Engineer: The target is a bacterial DUF4258 domain-containing protein: MIDMERVTRCVASQQYCYSRHGDRERQNDALSLDEVEQCLLNGRIIEQYPDTGRGESCLVVGFSNDGKPIHAVCGNMGEKLLIITVYIPTPPKFITPFERGNPK

The starting binder is a nanobody: ELQLVESGGGLVQAGGSLTVSCAASGDISSYQLLGWSRQAPGKERELVAEITDNGYTNYADTVKGRFTISRDNAKNTLYLQMNSLKPEDTAMYYCAALRWGVWSHKDEHWGQGTQVTVSG

Predicted complex (target, then binder):
Amino acid sequence: MIDMERVTRCVASQQYCYSRHGDRERQNDALSLDEVEQCLLNGRIIEQYPDTGRGESCLVVGFSNDGKPIHAVCGNMGEKLLIITVYIPTPPKFITPFERGNPK
Amino acid sequence: ELQLVESGGGLVQAGGSLTVSCAASGDISSYQLLGWSRQAPGKERELVAEITDNGYTNYADTVKGRFTISRDNAKNTLYLQMNSLKPEDTAMYYCAALRWGVWSHKDEHWGQGTQVTVSG
Repeated sequence: MIDMERVTRCVASQQYCYSRHGDRERQNDALSLDEVEQCLLNGRIIEQYPDTGRGESCLVVGFSNDGKPIHAVCGNMGEKLLIITVYIPTPPKFITPFERGNPK
Repeated sequence: ELQLVESGGGLVQAGGSLTVSCAASGDISSYQLLGWSRQAPGKERELVAEITDNGYTNYADTVKGRFTISRDNAKNTLYLQMNSLKPEDTAMYYCAALRWGVWSHKDEHWGQGTQVTVSG
């Protein structure tokens, strides 16, 4: 499983990359690269998604220095961390940054 | 629903080459991860190669330098070029596509597989 030690180490050493989707979603929510790094360096994992044949991933919640809540879905690309998607969590999908809402 | 169909498997002699293909029933450009996995009899399925929607690749150590993954978005097709094949590469080869869905957190599709058998 991906843990916060791996997340912080990869980000601090620049051993990570974005998917195209993740980079687009970041831009759509007007999140800078630095704000996403702030989230990853100081965040915590709130969901773990086990390896079902395509690798493991997790959902990290964190905050930018100015208090923006940020979600980052992280996986692996070899030894690098892969940022699969990034967004600002909002209702109704997320009641709070830490709690999912009803999907239907 | 995305459907994936592998083809191009067969019998090949050690040292030979083979290309397997994965045809998708729909647009693969929205899937963040595409890849090939394999399963030999009596073994667990293992990752062989993967490619992101922006072209980053990763390979299992056992195939690095011999296998190449590629994608053709216009044809909705994923490829695995296999060179310098060894008997231990004998397995059923499966393609897979993964897209992150916010409500369901993971949208994952697998093909039925194509058999690659390496003799000698």

What does the site look like?

Analyst: Numbering runs sequentially along each chain, not by an antibody scheme. The binder's CDR2 lies against target C17 to H21, M77, G78 and L82, while CDR1 reaches H21 and I84. CDR3 meets a hydrophobic strand surface at target Y49, V73 and I84, plus loops bearing R54 and K93. All structures and changes in binding here are predicted rather than measured.

Engineer: What does D53I do in CDR2?

Analyst: It is predicted to weaken binding. Binder D53 hydrogen-bonds to the backbone of target R20 and H21, in a helix. Isoleucine's side chain cannot accept such bonds, which may be why the mutant has no reliable placement.

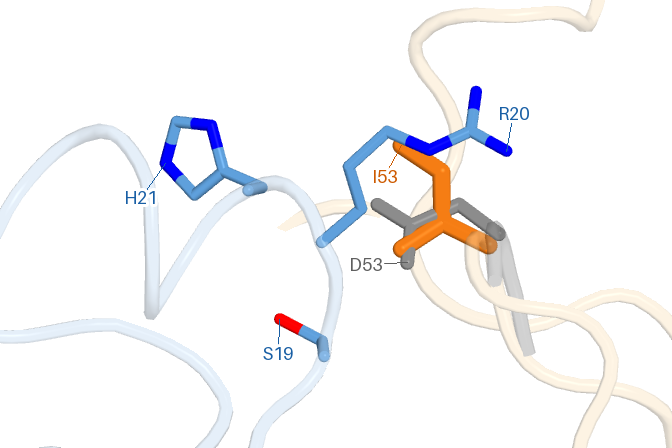
D53I overlaid on the parent's pose, with the old side chain gray, the new one orange, and target S19, R20 and H21 blue. Dashes in these pictures mark polar contacts in a single prediction; a bond that most other predictions lack is treated as absent in the text.

Engineer: And L34N, in CDR1?

Analyst: This mutant is less likely to bind, by the model. Leucine only grazes target R54, yet with asparagine the pose is uncertain. That slight contact explains little; leucine may instead support the nanobody's own fold.

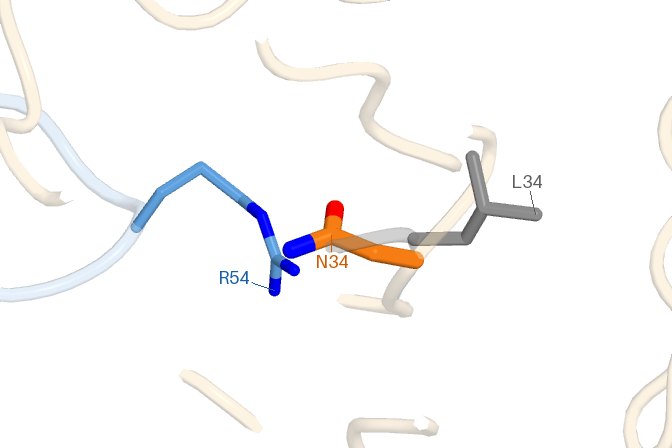
L34N overlaid on the parent's pose, beside target R54.

Engineer: How about V102P in CDR3?

Analyst: Predicted binding is about the same. Valine rests against target K93, whereas proline rests against Y87, apparently an even trade. The parent sequence stays as it is.

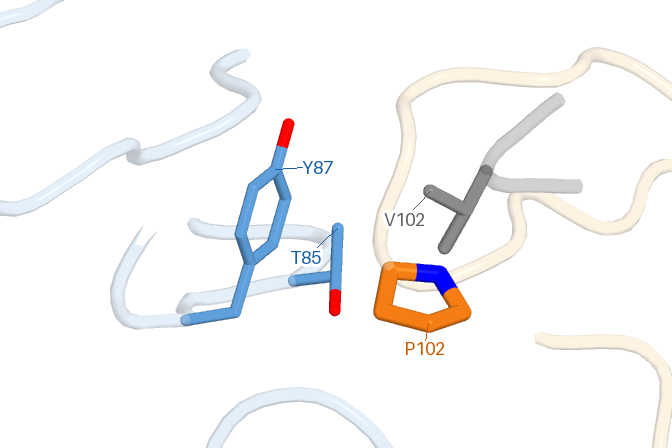
V102P near target T85 and Y87, with the parent overlaid on the mutant's pose.

Engineer: What about S30R+L98Y, spanning CDR1 and CDR3?

Analyst: The pair is inferior by the score. Binder S30 has no stable target contact, while L98 lies against target R54. The double mutant cannot be placed confidently, and this comparison cannot separate the two mutations.

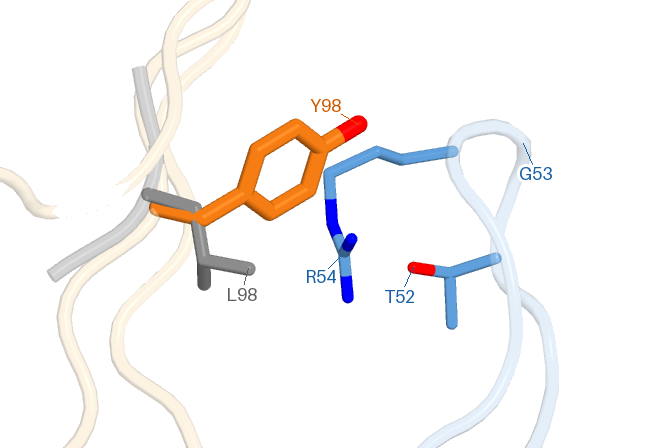
L98Y with target T52, G53 and R54.

Engineer: What happens with E108Y in CDR3?

Analyst: It is predicted to diminish binding. The glutamate hydrogen-bonds to target T52, and with tyrosine no dependable pose emerges. A bulky, neutral ring probably substitutes poorly for a carboxylate beside this arginine-bearing loop.

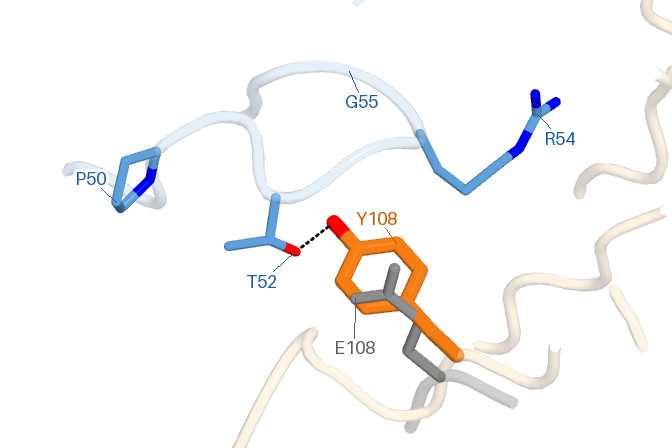
E108Y with target P50, T52, R54 and G55.

Engineer: And S30R+V102P?

Analyst: This mutant is more likely to bind, by the model, and becomes the parent sequence. The contacts do not explain it: binder R30, like serine, has no lasting partner, and P102 only brushes target K93, where valine packs. Since V102P alone is neutral, the gain may come from R30 or from the combination. It also points to L98Y as the likelier liability in the earlier pair.

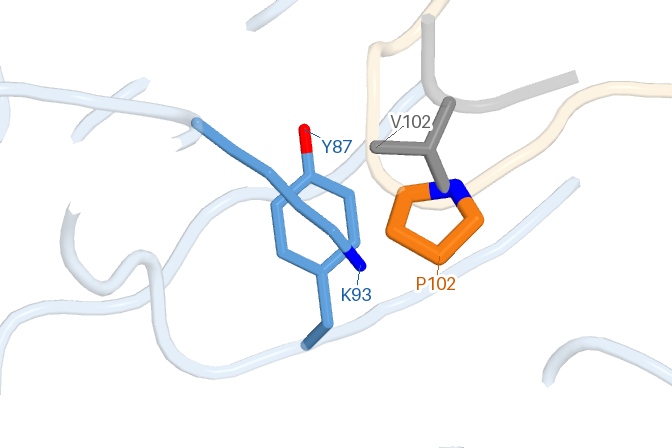
V102P with target Y87 and K93.

Engineer: How does T57S in CDR2 compare with that parent?

Analyst: By the score, it is inferior. Both residues only skim target M77, so the contacts offer no explanation. Threonine's branched side chain may help hold the local backbone in shape.

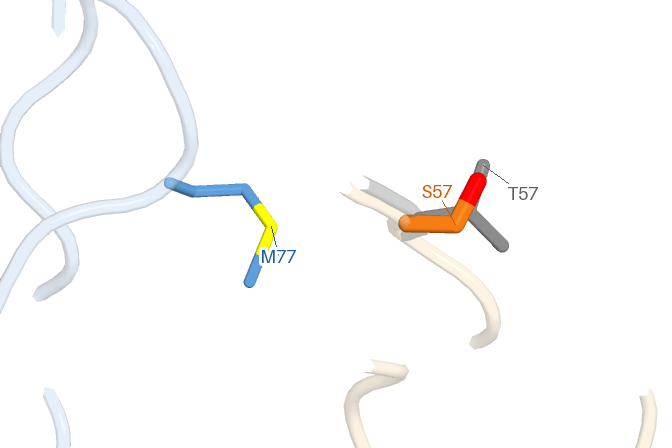
T57S beside target M77.

Engineer: What about its neighbor, Y56M?

Analyst: That is predicted to strengthen binding, and it joins the parent sequence. Methionine sits against target C17 and M77, just as tyrosine does. With the partners unchanged, a flexible, nonpolar chain plausibly fits these sulfur-containing residues better than a rigid ring.

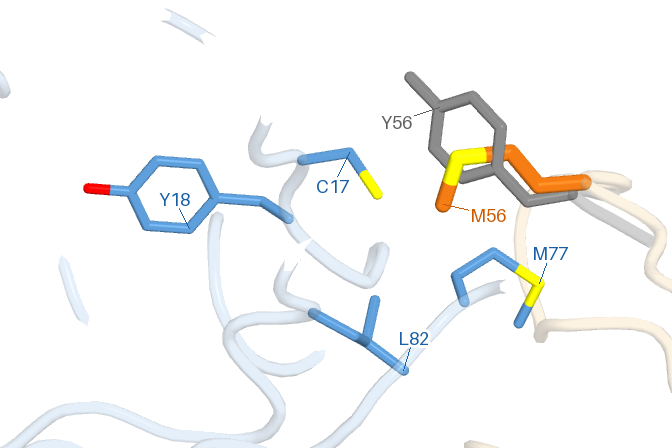
Y56M with target C17, Y18, M77 and L82.

Engineer: What does D53N do?

Analyst: It is predicted to weaken binding greatly. The aspartate touches target S19 and R20 and bonds to the backbone of R20 and H21; asparagine leaves the pose unresolved. Since both isoleucine and this similarly sized amide fare worse, the site probably favors a negative carboxylate facing the helix's backbone NH groups.

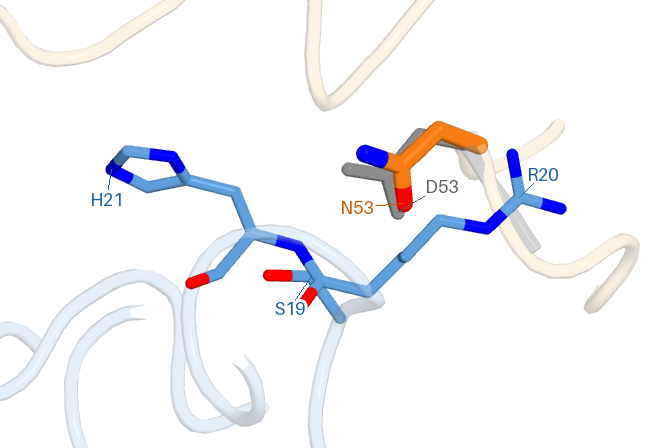
D53N overlaid on the parent's pose, with target S19, R20 and H21.

Engineer: And N54Q, next along CDR2?

Analyst: The mutant is far inferior by the score. Glutamine keeps asparagine's hydrogen bond to the target Y18 backbone and its packing against S19 and R20. It even adds a bond to the S19 backbone, while binder K106 gains one to the target G55 backbone. These contacts do not account for the loss, though the longer side chain may fit only with strain.

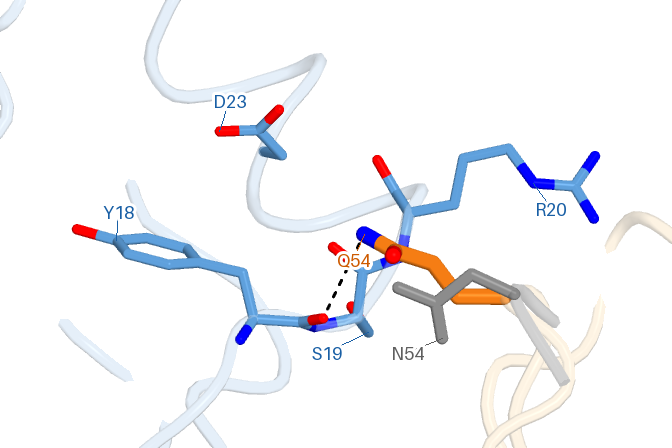
N54Q with target Y18, S19, R20 and D23.

Engineer: How does Q32E fare in CDR1?

Analyst: By the model, it is less likely to bind. Both side chains hydrogen-bond to target H21 and lie against H21 and I84. The contacts are alike, so the cost may come from partly burying a charge beside the nonpolar isoleucine.

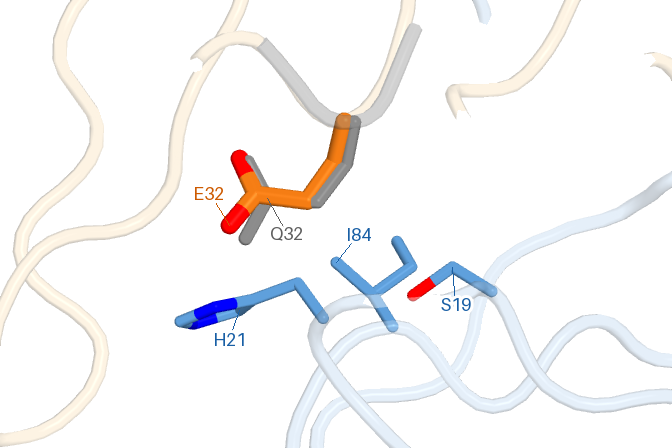
Q32E with target S19, H21 and I84.

Engineer: What about T52Y in the binder's CDR2?

Analyst: This is predicted to diminish binding sharply. The small threonine nestles against target M77 and L82, whereas the tyrosine mutant has no convincing pose. There is probably too little room for a ring against these strands.

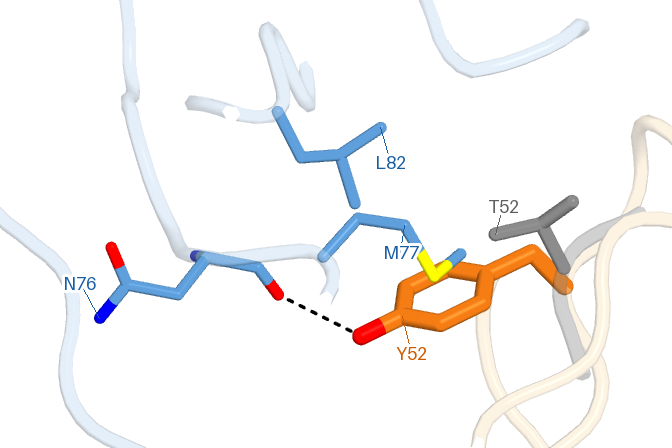
Binder T52Y with target N76, M77 and L82.

Engineer: And N58F, also in CDR2?

Analyst: That mutant is much less likely to bind, by the model. Asparagine lies against target M77 and G78, and phenylalanine leaves the binder's placement in doubt. Packing against glycine means approaching the backbone closely, which may exclude a large aromatic group.

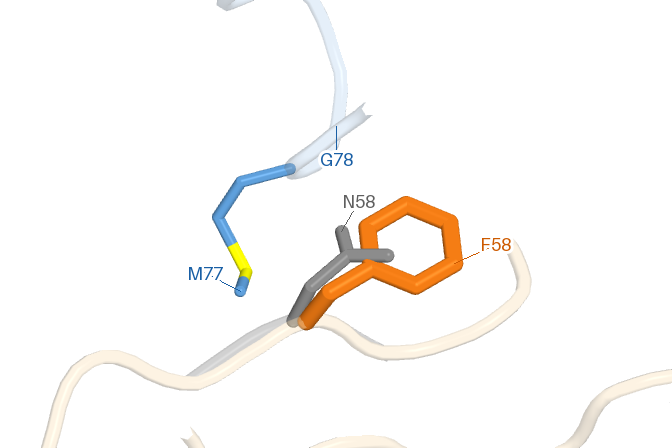
N58F with target M77 and G78.

Engineer: What does W103R do in CDR3?

Analyst: It is predicted to weaken binding. In the parent, tryptophan covers target Y87, P89 and K93, and its backbone hydrogen-bonds to target R100. Arginine retains only the K93 contact. Losing the broad ring and adding positive charge near basic residues could both contribute.

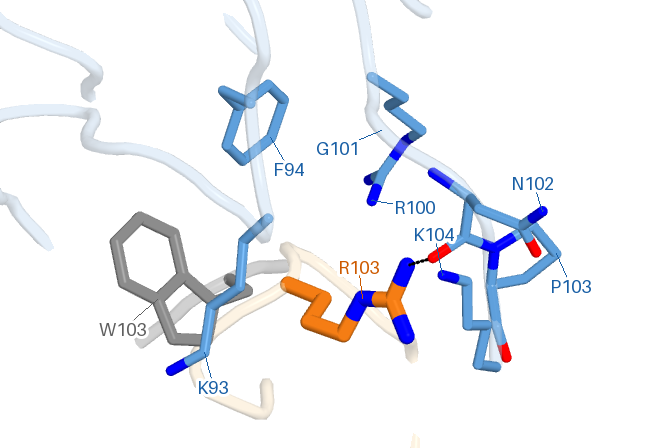
W103R with target K93, F94 and R100 through K104.

Engineer: How about W100F in the same loop?

Analyst: It is predicted to boost binding greatly and is carried into the parent sequence. Phenylalanine keeps tryptophan's contacts with target S57, V73 and I84 and adds Y49, which the immediate parent's W100 lacks. Binder S104 also gains a hydrogen bond to target Y49 and packing against L59. The smaller ring may fit this hydrophobic surface better and let CDR3 settle closer.

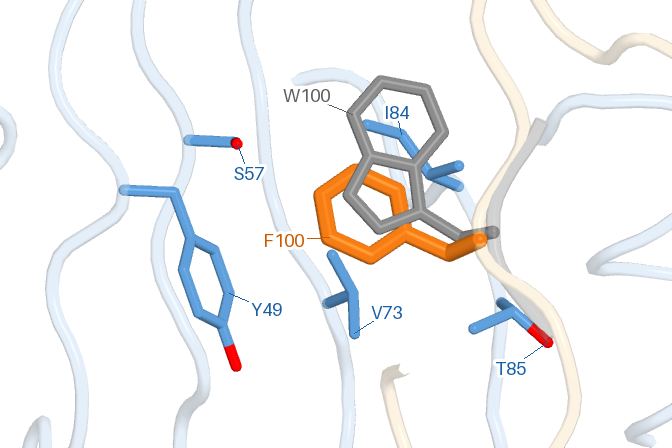
W100F with target Y49, S57, V73, I84 and T85.

Engineer: And L98R?

Analyst: By the score, it is far inferior. Leucine lies against target R54, and the arginine mutant yields no trustworthy pose. Repulsion between the two arginines is plausible, as is crowding, which would also fit the earlier pair containing L98Y.

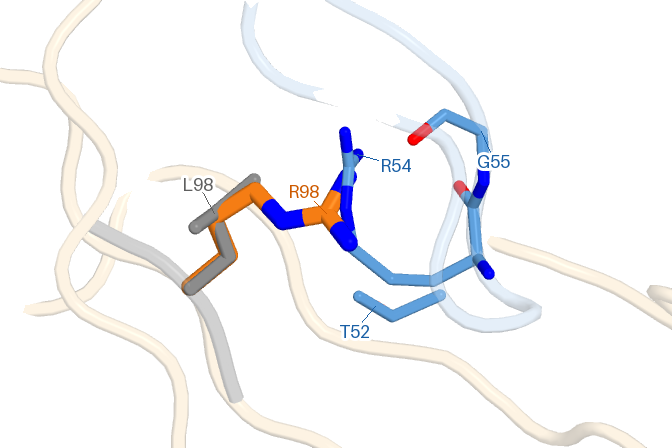
L98R overlaid on the parent's pose, with target T52, R54 and G55.

Engineer: Which sequence ranks highest overall?

Analyst: The one carrying S30R+Y56M+W100F+V102P, which is far superior to the start by the score and has a confidently predicted interface: ELQLVESGGGLVQAGGSLTVSCAASGDISRYQLLGWSRQAPGKERELVAEITDNGMTNYADTVKGRFTISRDNAKNTLYLQMNSLKPEDTAMYYCAALRFGPWSHKDEHWGQGTQVTVSG

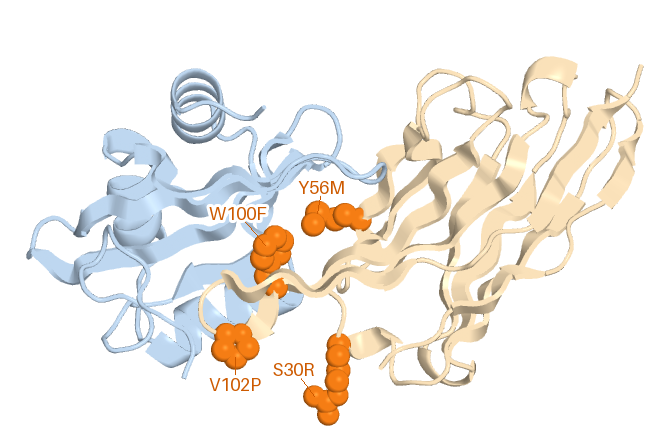
The final complex, with the target pale blue, the binder pale orange, and side chains that differ from the start as orange spheres.

Engineer: So what does this target want from a binder?

Analyst: In CDR2, the predictions favor short polar side chains against the target backbone from Y18 to H21: aspartate at binder position 53 and asparagine at 54. Around target M77, they favor compact binder residues, T52 and N58, alongside flexible M56. In CDR1, neutral Q32 is preferred beside target H21 and I84.

In CDR3, they favor F100 on the hydrophobic strands and a broad W103 ring against target Y87, P89 and K93. Nonpolar L98 and acidic E108 suit the target loop from T52 to R54, which binder framework residues S37, R45, L47 and W110 also contact. Binder R30 with P102, and the original L34 and T57, are favored despite little direct contact.

The predictions disfavor bulky rings at binder positions 52, 58 and 108, arginine at 98 or 103, negative charge at 32, a longer amide at 54, and loss of the carboxylate at 53.